# Designing a minibinder for a Rickettsia HEAT repeat protein

The target is a HEAT repeat domain-containing protein from Rickettsia asembonensis.

Target sequence: MIMSEEEHKNHPDIIDLPEWERTFYYLIYVGRYEDYDYAIDYLTKNLRNPEELIQAGAIEAISLLVNRFYNIKEDLILPLLLKNLKSTNEKILNVTLETLGDIAHYVPRLKRKICLAHYLLKVFQNIL

Starting minibinder: NKKRKKRVRKQKKLIKKMYKEEDDDDAIKVLIDLFEDVVEKLKKRVMDSDDDDEMDEIYEEAFKLAKIFKDYLEKKNIPDFLKLLKALLKLIE

Predicted complex (target, then binder):
């Protein structure tokens, strides 16, 4: 049974929480339960959300989605995640690394691409 | 691609000037900028590729370039500078 975003955010259990926190819980719900296409679209829109906890939630929800479907729209998602490897925000960096690891694990065809892209970043950092 | 050819031509000019002037700090800065461009190009090739053989090639190119760059930075001699410059220009073209 799929709840709309409004139904989920207005649920009695969380209605008293701030909007950003209710959005976070909905992001997690989207990763766990929503249809693949809806989830990809919604999570992608939030991967650049200026609210740190929403952005981190969207990244974590990508991992949940990959755990369900063993696939991802990598042409859309991987560039966005790989940009975060330069982040000075430790929370965003750590959740991004964890989610990239989950993608590499559950979608093995992407493991070499992810590892090589990470290696190229390390080469740049190691020289400078 | 006209933008790529213009950039390569501009970089070749700048590097020749720096080699003649032997200004180590300015030469290193130009090499770092060129290295950044090469790394970004290699990352784009990774993202655009679905071929494991191409991935191996990209890895080998990056590994070799990093070694040449480190050798230059350690010794800072003219032969290693020229070797690094040649490697960087080849990868941009």
């Amino acid at each position: 049974m799929i709840m709309s975003e409004e139904e989920h955010k207005n649920h009695p259990d969380i209605i008293d929480l701030p909007e950003w926190e209710r959005t976070f819980y909905y992001l997690i719900y989207v990763g766990r339960y929503e249809d693949y296409d809806y989830a990809i679209d919604y999570l992608t829109k939030n991967l650049r959300n200026p609210e740190e906890l929403i952005q981190a939630g969207a990244i974590e929800a990508i991992s949940l989605l990959v755990n369900r479907f063993y696939n991802i729209k990598e042409d859309l998602i991987l560039p966005l995640l790989l940009k975060n490897l330069k982040s000075t925000n430790e929370k965003i960096l750590n959740v991004t690394l964890e989610t990239l690891g989950d993608i590499a694990h559950y979608v093995p065809r992407l493991k070499r691409k992810i590892c090589l892209a990470h290696y190229l970043l390390k080469v740049f950092q190691n020289i400078l | 691609n006209k933008k790529r050819k213009k950039r390569v031509r501009k970089q070749k000019k700048l590097i020749k000037k720096m080699y003649k002037e032997e200004d180590d700090d300015d030469a290193i800065k130009v090499l770092i900028d060129l290295f950044e461009d090469v790394v970004e190009k290699l990352k784009k090739r990774v993202m655009d590729s679905d071929d494991d053989d191409e991935m191996d090639e990209i890895y080998e190119e990056a590994f070799k370039l990093a070694k040449i760059f480190k050798d230059y930075l350690e010794k800072k001699n003219i032969p290693d500078f020229l070797k690094l410059l040649k490697a960087l220009l080849k990868l941009i073209e």

All structures and binding outcomes here are computed predictions, not measurements.

## The target's C-terminal stretch

Trial 1. Would you expect the binder replacement I32→V to help engage the target?

Result: No, predicted engagement is about the same, so the starting design remains the parent. Both side chains touch target L128, apparently without needing isoleucine's extra carbon.

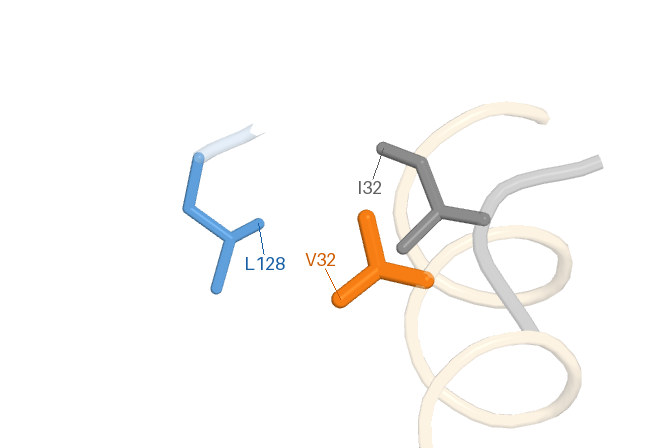
I32→V beside L128, with the old side chain gray, the new one orange and target residues blue. Only one of the repeated predictions is pictured each time, with dashes for its possible hydrogen bonds; the text follows the consensus of the predictions, so the two can differ.

Trial 2. Does binding go down after Y59→I?

Result: Yes, predicted binding falls, and the parent stays. Y59 lies against target L116 and Y119, but the variant cannot be placed confidently. Short, branched isoleucine may fit this helical position poorly.

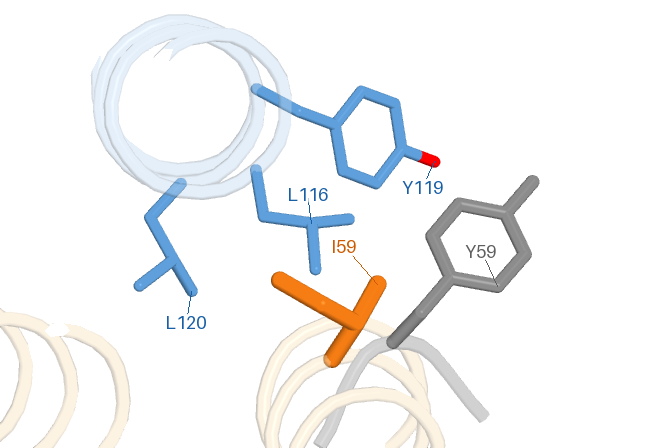
Y59→I with target L116, Y119 and L120.

Trial 3. Is I32→L with F35→T a gain or a loss?

Result: A predicted gain, giving a new parent. L32 keeps target L128 and adds I127. T35 keeps target F124, trading V123 and I127 for L128. Elsewhere, binder M55 reaches R112, and L65 meets F124 as E36 leaves it. Removing a bulky ring may let the helices settle differently, though neither replacement can be credited alone.

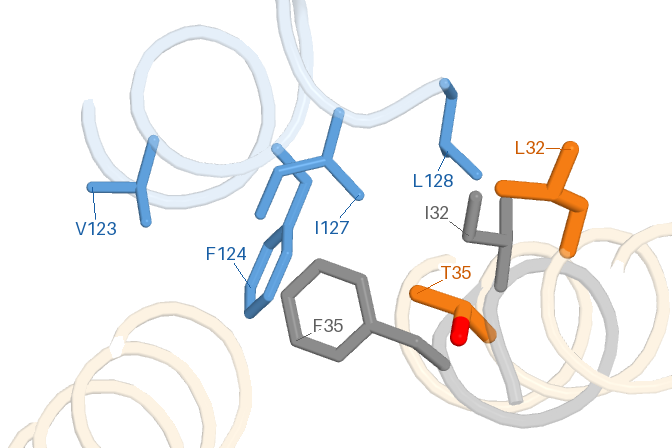
F35→T and I32→L with target V123, F124, I127 and L128.

Trial 4. Would I58→M with F69→Y help or hurt?

Result: The pair is predicted to hurt and is dropped. In the parent, I58 touches target L116 and F69 touches I127, while the variant's placement is uncertain. A more flexible chain or a hydroxyl among greasy neighbours could be responsible.

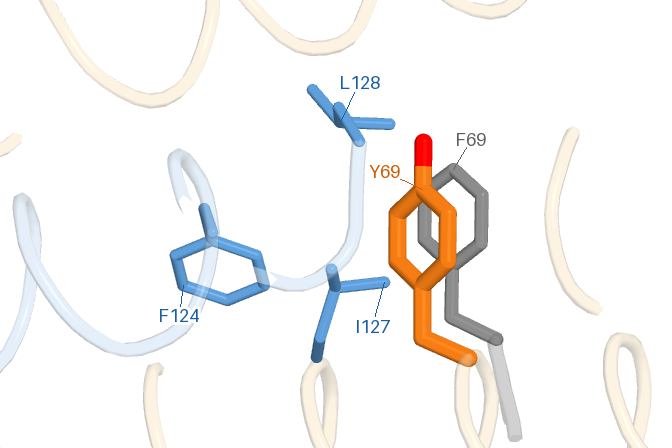
F69→Y with target F124, I127 and L128.

## Along the binder's second and third helices

Trial 5. Is V39→Y beneficial, detrimental or neutral?

Result: Strongly beneficial in the prediction, and it becomes the parent. Valine touches only target F124, whereas tyrosine also reaches K86, L120 and L121. Binder V38 and L42 now meet F124, and T35 meets I127. The ring probably fills space that valine leaves open, with a polar tip suited to lysine's neighbourhood.

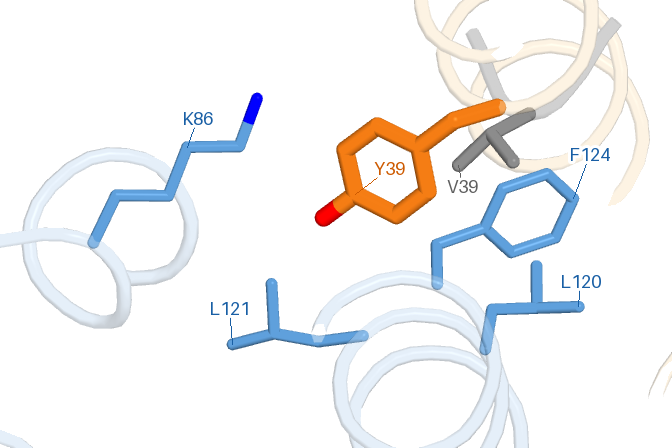
V39→Y with target K86, L120, L121 and F124.

Trial 6. Should L32→V with V46→G improve engagement?

Result: No, predicted engagement is far worse, with no reliable placement, and the parent stays. L32 only grazes target I127 and L128, while V46 rests against K113 and L116. Since valine was tolerated at 32 earlier, suspicion falls on glycine, which removes a side chain and tends to loosen helices.

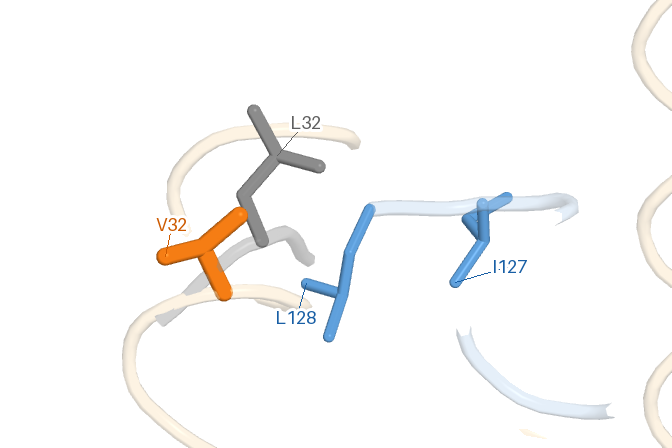
L32→V overlaid on the parent's pose, with target I127 and L128.

Trial 7. Does binding drop with M55→F and L85→T?

Result: No, predicted binding rises, and both replacements enter the parent. Like methionine, F55 touches target R112, K113 and L116, and its rigid ring may cover their hydrocarbon portions better. Position 85 has no lasting target contact either way, but an indirect contribution remains possible.

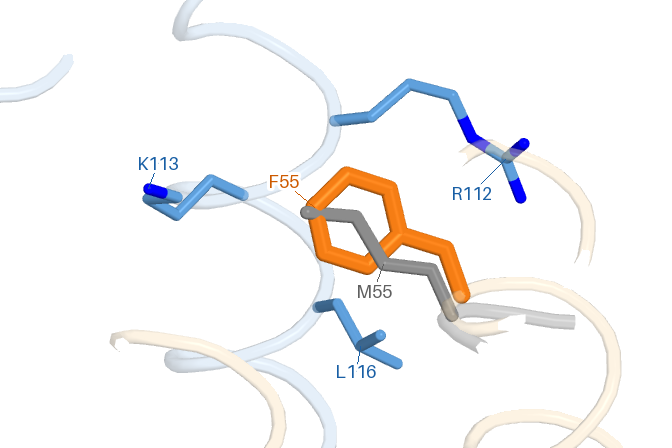
M55→F with target R112, K113 and L116.

## Facing target F124

Trial 8. Do K3→L and L65→W amount to a gain or a loss?

Result: A large predicted loss, so neither is kept. Binder position 3 makes no steady target contact, and W65 touches target F124 just as leucine does. These contacts do not explain the drop.

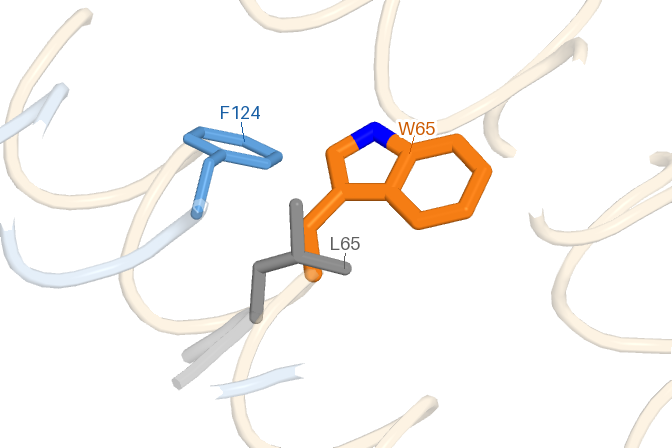
L65→W with target F124.

Trial 9. Would L65→W alone help or hurt?

Result: It hurts predicted binding badly and is dropped, so it can account for the previous loss by itself. W65 now only brushes target F124. Binder E36 loses its salt bridge to K86, A62 leaves Y119 and F69 leaves V123. Tryptophan is probably too bulky here.

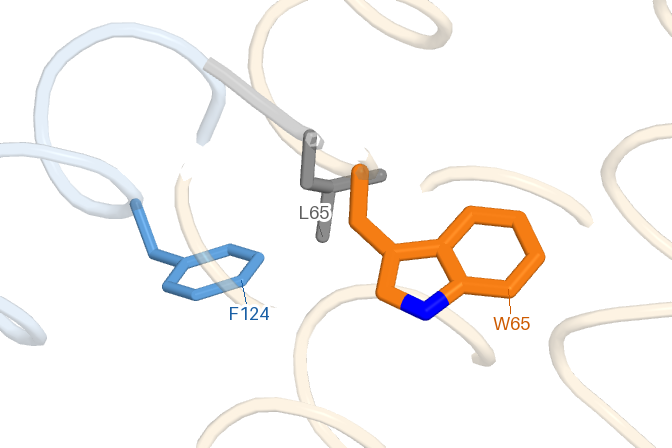
The single replacement L65→W beside target F124.

## Around target K86, R112 and K113

Trial 10. Which label fits E36→K with S49→V: beneficial, detrimental or neutral?

Result: Detrimental by prediction, so the parent stays. E36 pairs with target K86 and touches L128, whereas K36 loses the salt bridge and scarcely reaches L128. V49 keeps the backbone hydrogen bond to target K113. Binder V46 gains A117, but D50 loses its bridge to K113 and I58 leaves L120. Reversing a charge near K86 is a plausible cause, though S49→V may contribute.

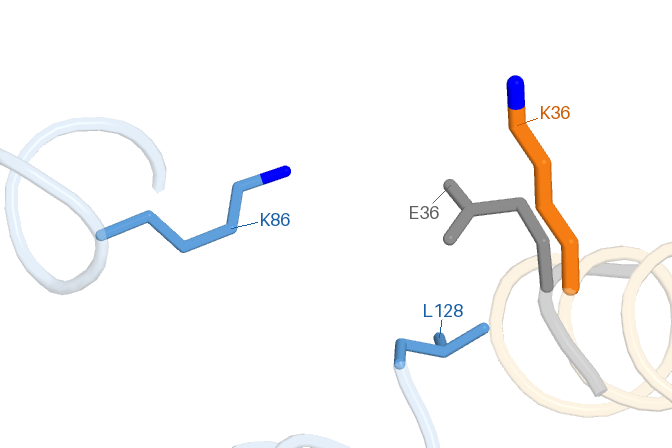
E36→K with target K86 and L128.

Trial 11. Would you expect M47→I with Y59→E to help?

Result: No, predicted engagement hardly changes, and the parent stays. I47 keeps target P79, L82 and the backbone hydrogen bond to K113, but gives up packing against L78 and K113. E59 keeps target L116 and trades Y119 for a salt bridge with R112, which may offset the lost packing.

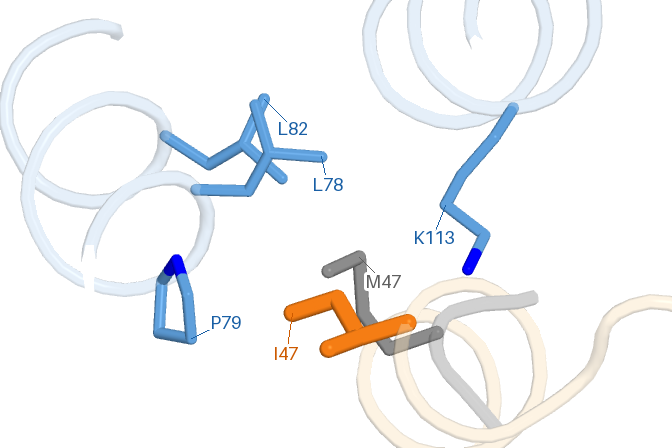
M47→I with target L78, P79, L82 and K113.

Trial 12. Does binding decline with K44→D and Y59→E?

Result: No, it is predicted to stay level, leaving the parent unchanged. Neither residue at 44 holds a target contact. E59 again touches target L116 and bridges to R112. The ring at 59 thus seems dispensable when a charge pair replaces it, something isoleucine cannot offer.

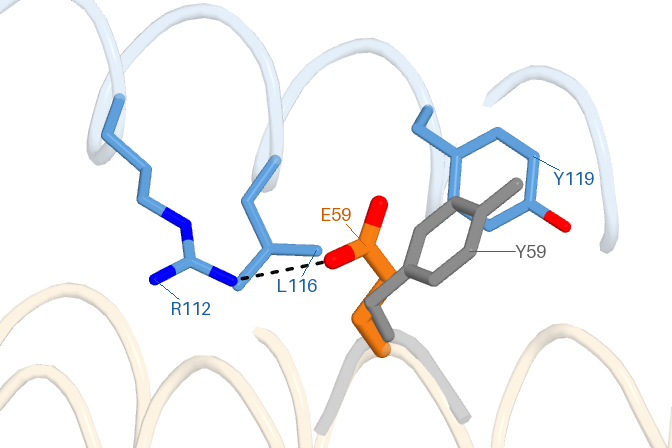
Y59→E with target R112, L116 and Y119.

## The target's hydrophobic patches and their edges

Trial 13. Is T35→A with M47→A a gain or a loss?

Result: A large predicted loss, and the pair is discarded. A35 keeps target F124 but loses I127 and L128. A47 retains the backbone hydrogen bond to target K113 but no longer nestles against L78, P79, L82 or K113. Binder L65 also leaves F124, and L73 leaves N126. Alanine probably leaves too much surface uncovered.

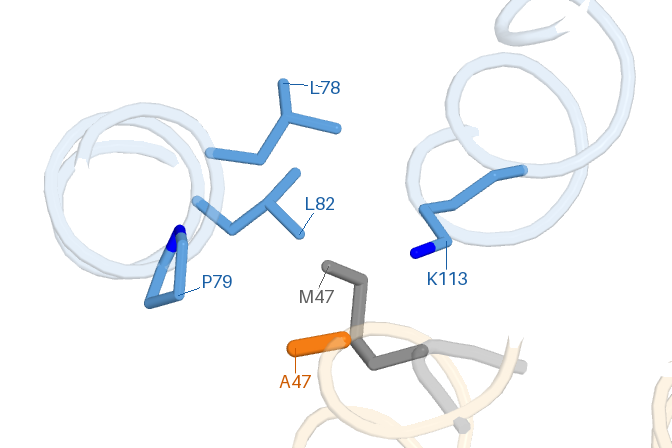
M47→A with target L78, P79, L82 and K113.

Trial 14. Would E36→S with M47→H help or hurt?

Result: It is predicted to hurt severely, with no dependable bound position, so the parent stays. Serine cannot reproduce E36's salt bridge to target K86, and polar histidine may suit the greasy L78, P79 and L82 patch poorly. Either could drive the loss.

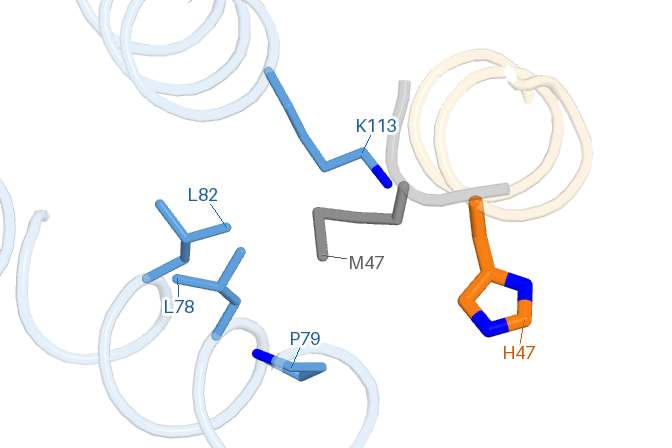
M47→H overlaid on the parent's pose, with target L78, P79, L82 and K113.

Trial 15. Is L31→Q with I58→A beneficial, detrimental or neutral?

Result: Strongly detrimental in the prediction, and it is not kept. The variant's placement is again uncertain. I58 covers target L116 and L120, which alanine may be too short to do. L31 has no steady target contact, but glutamine could disturb the binder's own fold.

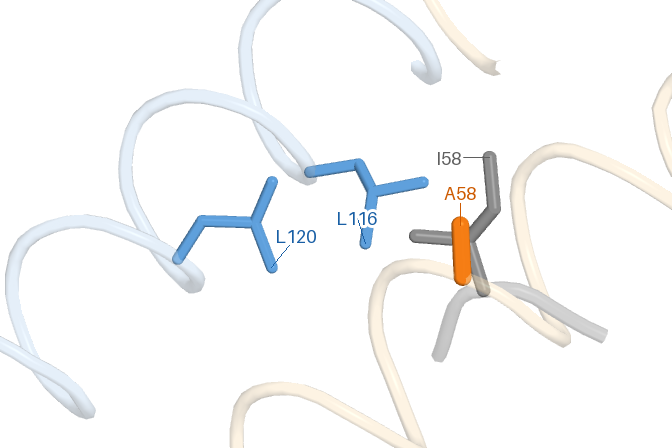
I58→A overlaid on the parent's pose, with target L116 and L120.

Trial 16. Should T35→A with E40→D improve engagement?

Result: No, predicted engagement is essentially unchanged, and the parent stays. A35 keeps target F124 and L128 but loses I127, while the shorter D40 gives up the salt bridge to K86. This tolerance points to M47→A as the likelier cause of the loss in trial 13.

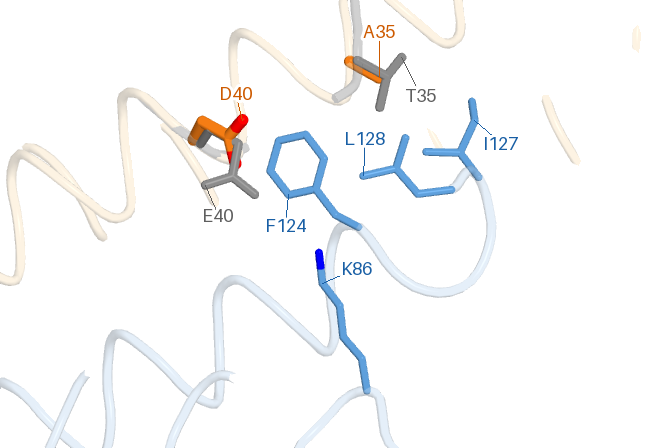
T35→A and E40→D with target K86, F124, I127 and L128.

## The whole interface

The best design comes from trial 7 and carries I32→L, F35→T, V39→Y, M55→F and L85→T. Its predicted binding is far better than the start's, with a confidently modelled interface.

Final sequence: NKKRKKRVRKQKKLIKKMYKEEDDDDAIKVLLDLTEDVYEKLKKRVMDSDDDDEFDEIYEEAFKLAKIFKDYLEKKNIPDFLKLTKALLKLIE

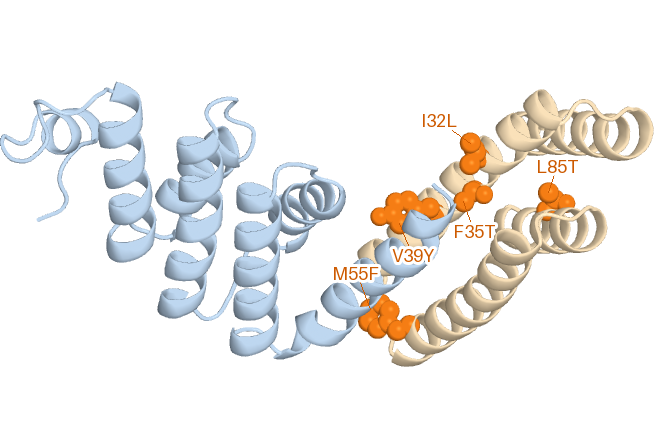
The final complex, target pale blue and binder pale orange, with side chains that differ from the start as orange spheres.

The predictions favor hydrophobic coverage of the target's C-terminal stretch, from L116 to L128. Tyrosine at binder 39, spanning target K86, L120, L121 and F124, is the clearest single gain. The best design supports it with V46, F55 and I58 against target L116, L42 and L65 against F124, and F69 against V123, F124 and I127. Binder 47 appears to need a sizeable nonpolar side chain, methionine or isoleucine, for target P79 and L82, while a small residue suffices at 35.

Acidic side chains suit the target's positive edges: binder E36 pairs with K86, D50 with K113, and D52 and D56 with R112. The bridge from E40 seems expendable, and position 59 accepts tyrosine or glutamate.

The predictions argue most directly against tryptophan at 65 and isoleucine at 59. With less certainty, since these came in pairs, they disfavor shrinking 46, 47 or 58, putting histidine at 47, and removing the negative charge at 36.